Designing an antibody Fv against a transposase

The target is a transposase: MREWVCGCCGRWRVSVELIHGRYRYRLVRRYPARFGGGKDVLGEVGTVAELEELLRRLTPLTLADLYEAA

The starting Fv, numbered sequentially along each chain: VH: QVQLVQSGAEVKKPGASVKVSCKAFGYTFTRHFIHWVRQAPGQGLEWVGWINPNSGRTNYAQKFQGRVTMTRDTSISTAYMELSRLRSDDTAVYYCARPRPGRGDLDIWGQGTMVTVSS VL: DIQMTQSPSSVSASVGDRVTIACRASESIDLYLNWYQQRPGKAPQLLIYADGELQSGVPSRFSGSGSGTDFTLTINSLQPEDFATYYCQQHYETTSTFGGGTKLEIK

A model of the two together, with the target as the first chain:
Amino acid sequence: MREWVCGCCGRWRVSVELIHGRYRYRLVRRYPARFGGGKDVLGEVGTVAELEELLRRLTPLTLADLYEAA
Amino acid sequence: QVQLVQSGAEVKKPGASVKVSCKAFGYTFTRHFIHWVRQAPGQGLEWVGWINPNSGRTNYAQKFQGRVTMTRDTSISTAYMELSRLRSDDTAVYYCARPRPGRGDLDIWGQGTMVTVSS
Amino acid sequence: DIQMTQSPSSVSASVGDRVTIACRASESIDLYLNWYQQRPGKAPQLLIYADGELQSGVPSRFSGSGSGTDFTLTINSLQPEDFATYYCQQHYETTSTFGGGTKLEIK
Repeated sequence: MREWVCGCCGRWRVSVELIHGRYRYRLVRRYPARFGGGKDVLGEVGTVAELEELLRRLTPLTLADLYEAA
Repeated sequence: QVQLVQSGAEVKKPGASVKVSCKAFGYTFTRHFIHWVRQAPGQGLEWVGWINPNSGRTNYAQKFQGRVTMTRDTSISTAYMELSRLRSDDTAVYYCARPRPGRGDLDIWGQGTMVTVSS
Repeated sequence: DIQMTQSPSSVSASVGDRVTIACRASESIDLYLNWYQQRPGKAPQLLIYADGELQSGVPSRFSGSGSGTDFTLTINSLQPEDFATYYCQQHYETTSTFGGGTKLEIK
């Protein structure tokens, strides 16, 4: 699994998962470790184009504002 | 070593503009936003805005909309903040700072640039 | 913009005391709160992030707690080097806001 993180704040992350042979792009929020480290899925889409639209609808960010996590 | 180095102090008259620079060292400039935060003498911290150096996109605090412009030059790893139509209450130390990606915390700060606006 | 209100604006305390500083947001910011320490003449330094995680090198006598709108910074067993001004910062939105600060003075 790969994650992309927002460069401005800690609120938005995008993860890529392979589920039933299909890639899923998830816009997520991660909880700090002291709260169990879980994730809230804010949206899930199947293509990069749909991910761009999801970001546009839910955030003031674009894909260019996300950076691959090391 | 990761650091942000800012331009020197400025003295301006009301109505003028000021442009402060912030040069990044020791990391990939385009991989971190740059935030600008100011502090008037004896006062608290005030967030001005951020710039994404990769795209040039910006986001400003409502108070500064229309007077602040943030830019960058990726060839020299430098961010800029320009504040126009200066007033005496814009007298402050202006900091640039870098958040960690995905955290929103400002972990690296520049040394600050004093801007004095007086007639 | 979300407004952040800190209290008290200043506090006097002795070495060894326990000090609590409050920060309140005008609307819920969930867990998206940082605390900064600023010594006179210096740039601010990150102290606590994600409402309770200590930055590397910060002594365990510092702790953060809270969620939603009400947050606290606690310093147990105050030390001379803790004399500084403390700021909270929300980063819930893509914009950010600082509290007005709390100046901690040694009695």

All structures and effects on binding described here are computed predictions, not laboratory measurements.

In round 1, what do heavy-chain F33S and light-chain Y32Q do? The phenylalanine rests against target G7, C8, D65 and Y67, and the tyrosine against target R11 and R29.

Prediction: The modelled interaction gets weaker, and the starting design remains the running best. The variant cannot be placed reliably on the target. Losing two aromatic rings at once may remove too much packing surface.

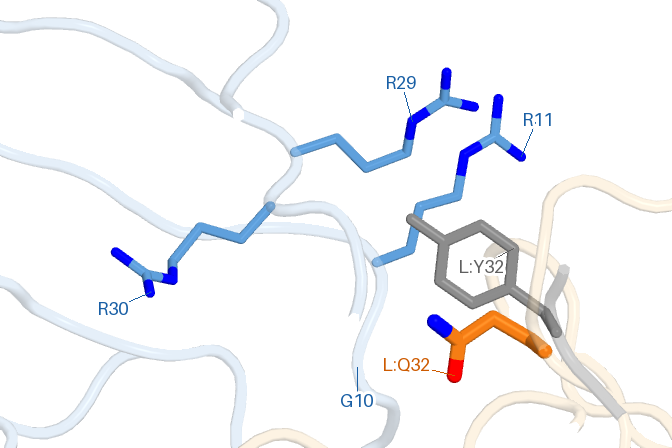
Light-chain Y32Q near target G10, R11, R29 and R30, with the old side chain gray, the new one orange and target residues blue. Here and below, any dashes link polar atoms that lie close in one sampled model; only those that persist from model to model count as bonds in the text.

How does round 2 fare with heavy-chain P99S and light-chain H91Y? The proline lies against target G7, while the histidine grazes target C9 and G10.

Prediction: Modelled binding is about the same, so neither change is kept. The serine hydrogen-bonds to the target G7 backbone, and the tyrosine presses on target C9 and G10, adding a backbone hydrogen bond with G10. Hydrogen bonds to target R11 and R13 are lost elsewhere, perhaps cancelling these gains.

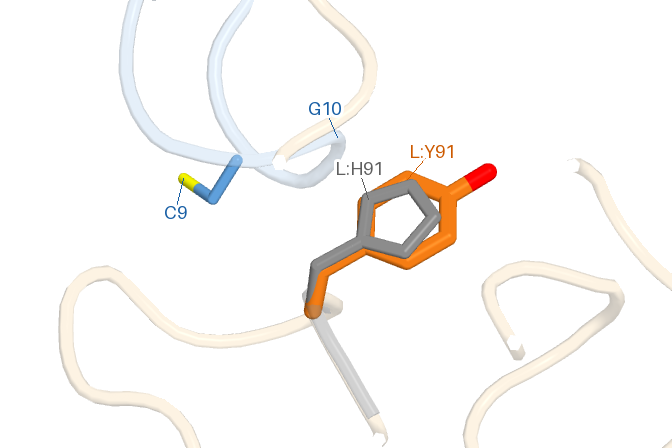
Light-chain H91Y beside target C9 and G10.

What follows from heavy-chain R31L and H35W in round 3? The arginine leans on target Y67, and the histidine only brushes target C8.

Prediction: The variant is level by the score and is set aside. The tryptophan now packs against target C8, but the leucine hardly reaches target Y67, plausibly an even trade.

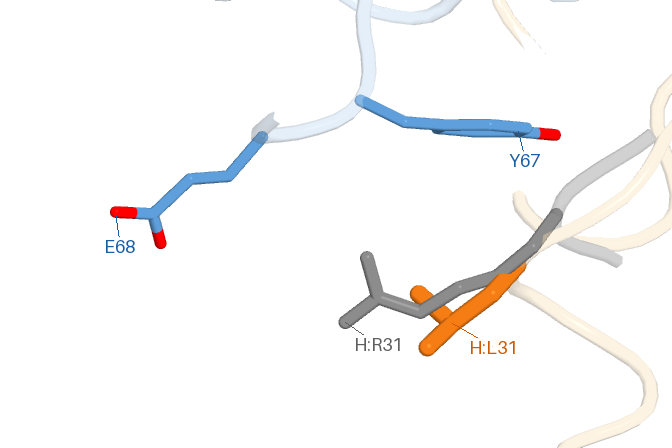
Heavy-chain R31L beside target Y67 and E68.

What happens when round 4 combines heavy-chain R103P with light-chain Y92F? The arginine skims target C9 and G10. The tyrosine lies along target R11 and hydrogen-bonds to it through both backbone and side chain.

Prediction: The pair is predicted to weaken binding and is dropped. No dependable arrangement emerges. Phenylalanine lacks the hydrogen-bonding hydroxyl and proline restricts the CDR-H3 backbone, so either could contribute.

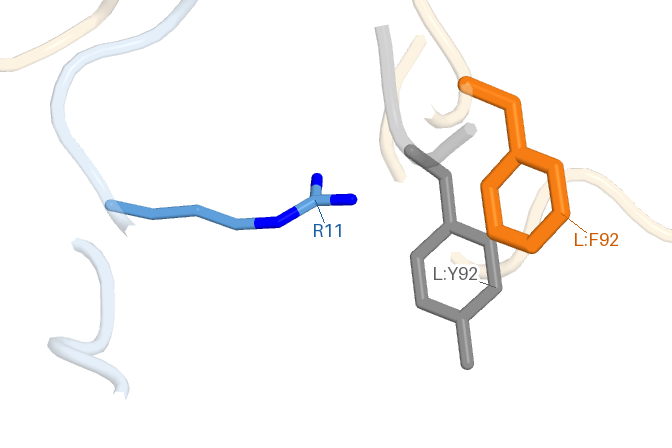
Light-chain Y92F beside target R11.

In round 5, how do heavy-chain R103E and G104D affect the complex? Both original residues lightly touch target C9 and G10, and the glycine also grazes target C8.

Prediction: This variant is inferior by the score and is discarded, with no trustworthy placement. Two new acids, one replacing a flexible glycine, may distort CDR-H3 or crowd the target's cysteine loop.

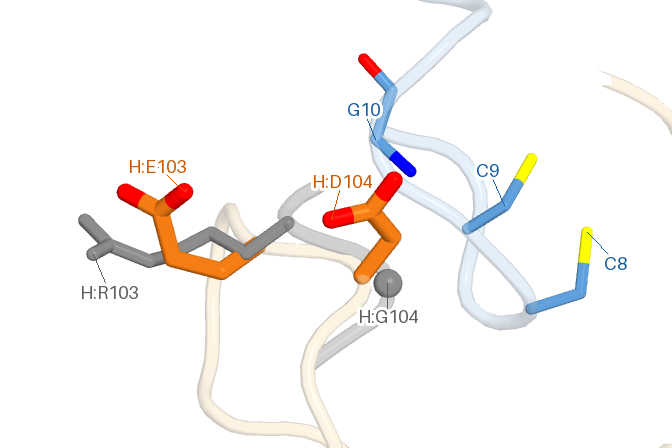
Heavy-chain R103E and G104D near target C8, C9 and G10.

What about heavy-chain F33H with light-chain L31I in round 6? The phenylalanine covers target G7, C8, D65 and Y67, and the leucine meets target P32 and F35.

Prediction: The modelled interaction holds steady, and the starting design stays. Histidine gives up packing on target D65 but hydrogen-bonds to target Y67. Isoleucine keeps the leucine's partners, though light-chain A50 leaves target P32. Broadly similar shapes probably make both changes tolerable.

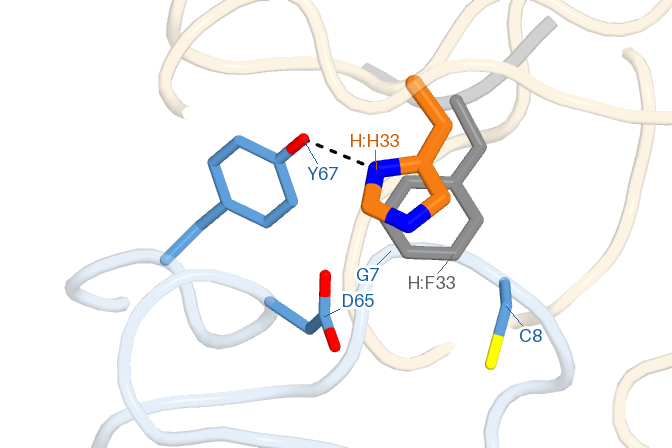
Heavy-chain F33H among target G7, C8, D65 and Y67.

What does heavy-chain F33S do alongside light-chain T95S in round 7? The phenylalanine again starts against target G7, C8, D65 and Y67, while the threonine has no consistent target contact.

Prediction: The design is superior by the score and becomes the running best, carrying both changes. Heavy-chain S33 packs only on target Y67, and light-chain S95 still lacks a steady partner. Heavy-chain R31 gains a salt bridge to target E68, heavy-chain N52 meets target Y67, and heavy-chain S55 hydrogen-bonds to the target A64 backbone, while some contacts with target C8, R13 and P32 disappear. The smaller residue may let its neighbours settle differently, which casts suspicion on light-chain Y32Q in round 1.

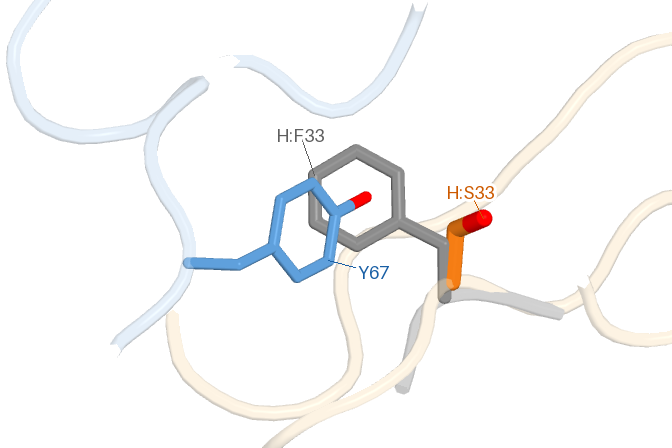
Heavy-chain F33S beside target Y67.

Where do heavy-chain S55N and light-chain Y32L lead in round 8? The serine touches target A64 and hydrogen-bonds to its backbone, and the tyrosine now sits against target C9.

Prediction: The modelled interaction gets much weaker, and the running best stands. The binding position is uncertain. Asparagine may fit poorly in the serine's space, or leucine may be a poor substitute for the flat, polar-tipped tyrosine.

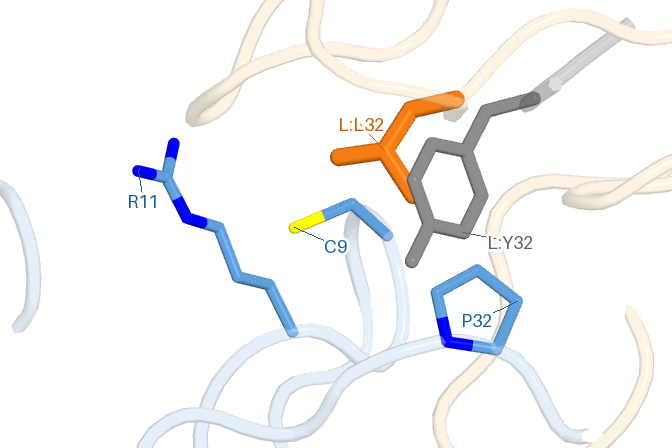
Light-chain Y32L near target C9, R11 and P32.

What if round 9 reverts with heavy-chain S33F and adds light-chain Y32P? The serine contacts target Y67, and the tyrosine target C9.

Prediction: Far inferior by the score, the variant has no reliable placement and is dropped. Since the starting design accommodates this phenylalanine, the likelier cause is proline bending CDR-L1.

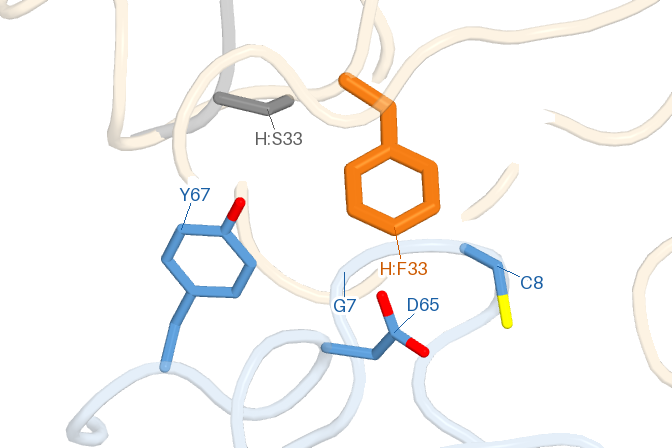
Heavy-chain S33F among target G7, C8, D65 and Y67.

How do light-chain D30I and Y92W fare in round 10? The aspartate just reaches target R29, while the tyrosine packs against target R11 and hydrogen-bonds to it through its own backbone.

Prediction: They are predicted to weaken binding greatly, and neither is kept. The new contacts are uncertain, but removing an acid and adding hydrophobic bulk probably suits this arginine-rich patch badly.

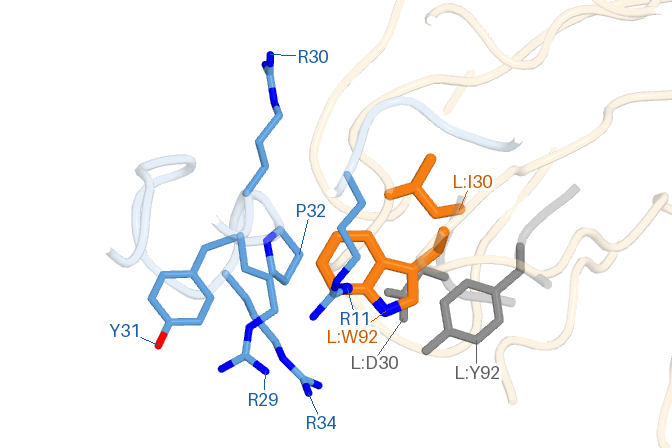
Light-chain D30I and Y92W near target R11, R29, R30 and R34.

In round 11, what comes of light-chain Y32F and Y92V? The first tyrosine rests on target C9, and the second holds target R11 by packing and a backbone hydrogen bond.

Prediction: Modelled binding gets far weaker, leaving the running best in place. No convincing complex forms in the model. Both changes remove a hydroxyl near a charged surface, which may matter, but their effects cannot be separated.

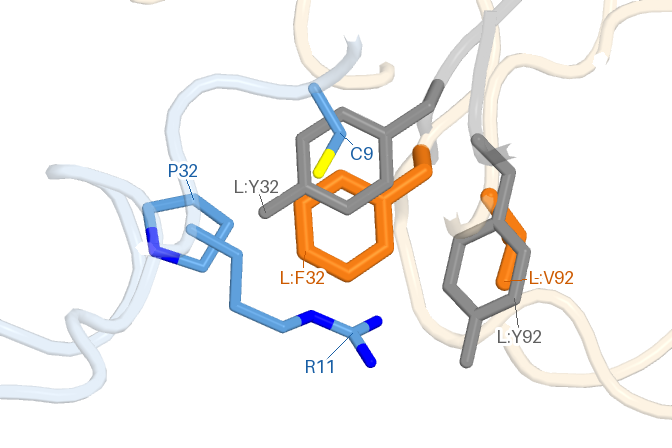
Light-chain Y32F and Y92V near target C9, R11 and P32.

What does round 12 yield with heavy-chain S33F and light-chain Y92E? The serine touches target Y67, and the tyrosine still holds target R11.

Prediction: The pair is predicted to strengthen binding, and both changes enter the running best. The binder shifts. Phenylalanine again covers target G7, C8, D65 and Y67, heavy-chain N52 hydrogen-bonds to target D65 and Y67, and heavy-chain R57 to the target P60 backbone, while the contacts gained in round 7 go. The glutamate only grazes target R11, so any benefit from it may come through general charge attraction or the repositioning.

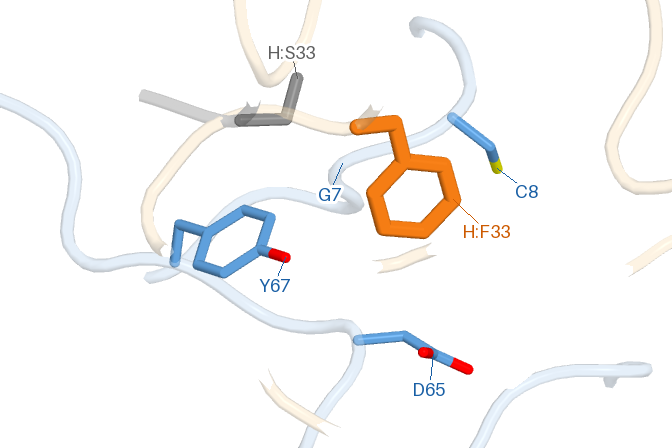
Heavy-chain S33F with target G7, C8, D65 and Y67.

What is the effect of heavy-chain G102A and light-chain L31H in round 13? The glycine shares a backbone hydrogen bond with target C6. The leucine now lies on target C9, G10 and R11, and its backbone bonds to target R34.

Prediction: The result is inferior by the score and is not kept. Alanine touches target V5 but loses the backbone bond, and histidine moves to target P32 and F35. Despite new contacts elsewhere, light-chain D30 loses its salt bridge to target R29, and the hold on target R34 loosens. These losses probably outweigh the gains.

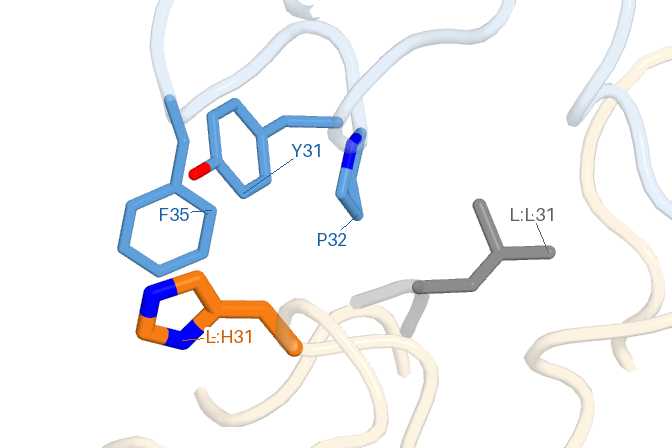
Light-chain L31H near target Y31, P32 and F35.

How does round 14 turn out with light-chain E93S and T94P? The glutamate nestles among target C8, C9, R11, W12 and P60, with a salt bridge to R11 and a hydrogen bond to W12. The threonine touches target P60.

Prediction: The modelled interaction gets much weaker, and both changes are discarded. There is no reliable placement. Serine is uncharged and probably too short to replace the glutamate, and proline may also reshape CDR-L3.

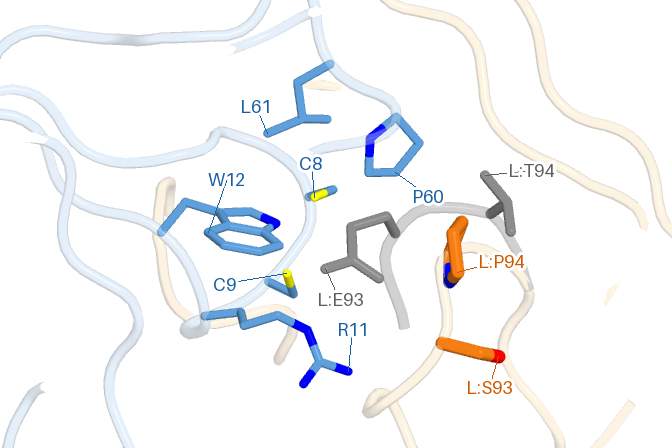
Light-chain E93S and T94P near target C8, C9, R11, W12 and P60.

What do heavy-chain T30F and light-chain I29Q bring in round 15? The threonine brushes target Y67, and the isoleucine's backbone hydrogen-bonds to target R34.

Prediction: The design is far inferior by the score, so the running best stays. Glutamine keeps that backbone bond, and the phenylalanine's backbone gains one to target Y67. Light-chain D30 picks up target Y31 and F35, while light-chain L31 leaves target C9. These contacts do not explain so large a drop.

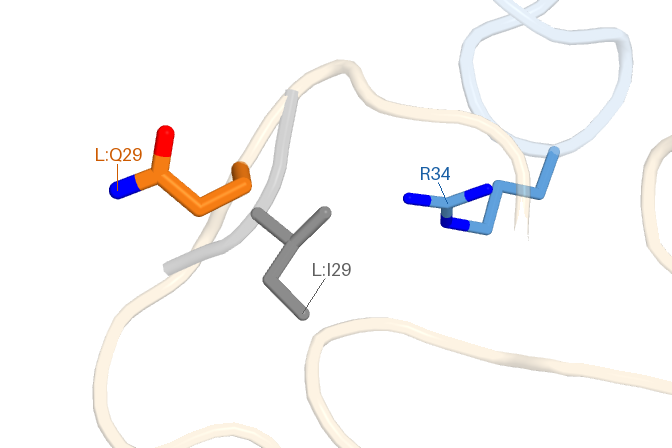
Light-chain I29Q beside target R34.

In round 16, what happens with heavy-chain R31G and light-chain Y32E? The arginine scarcely touches target Y67, and the tyrosine now rests on target G10 and P32.

Prediction: The modelled interaction gets stronger, and both changes join the running best. Glutamate stays against target P32 and forms a salt bridge with target R30. Glycine still only skims target Y67, which gains a hydrogen bond from the heavy-chain T30 backbone and loses contact with heavy-chain P101. The salt bridge is a plausible reason, though neither change is tested alone.

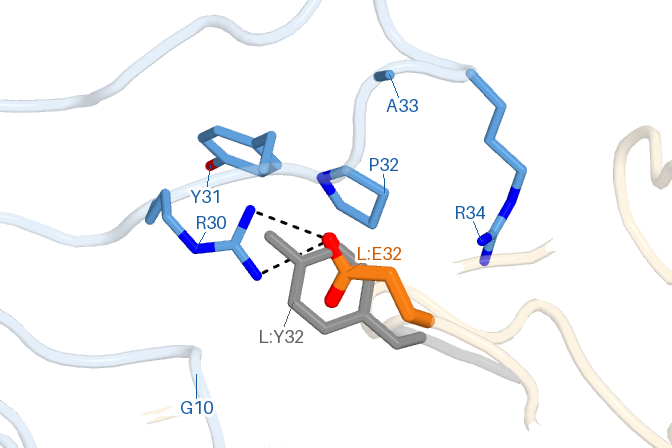
Light-chain Y32E near target G10, R30, P32 and R34.

The round 16 design is the best overall: VH: QVQLVQSGAEVKKPGASVKVSCKAFGYTFTGHFIHWVRQAPGQGLEWVGWINPNSGRTNYAQKFQGRVTMTRDTSISTAYMELSRLRSDDTAVYYCARPRPGRGDLDIWGQGTMVTVSS VL: DIQMTQSPSSVSASVGDRVTIACRASESIDLELNWYQQRPGKAPQLLIYADGELQSGVPSRFSGSGSGTDFTLTINSLQPEDFATYYCQQHEETSSTFGGGTKLEIK

It carries heavy-chain R31G and light-chain Y32E, Y92E and T95S. It is far superior to the start by the score, and its interface is predicted with moderate confidence.

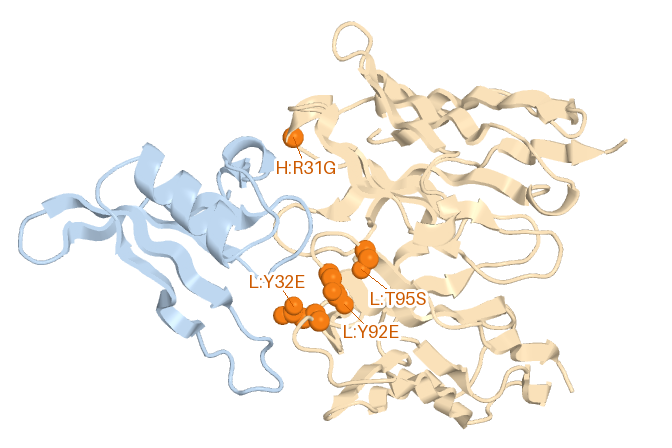
The whole final complex, with the target pale blue, the binder pale orange and side chains that differ from the start as orange spheres.

Against this target, the predictions favor an acidic light chain facing the arginines. Light-chain D30 pairs with target R11 and R29, light-chain E32 with target R30, and light-chain D51 with target R34. Light-chain E93 reaches target R11 and W12 while packing along the cysteine loop, which the hydrophobic light-chain L31 also touches.

On the heavy chain, the favored design places aromatic F33 over target G7, C8, D65 and Y67, although histidine or serine can serve in some combinations. Polar heavy-chain N52 and positive R57 hold target D65, and the small heavy-chain G102 pairs backbones with target C6.

The predictions argue against hydrophobic replacements at light-chain 30, 32 and 92, neutral glutamine at light-chain 32, shortening light-chain E93, new prolines in the binding loops, and acids at heavy-chain 103 and 104. Because all changes come in pairs, each of these preferences remains an inference.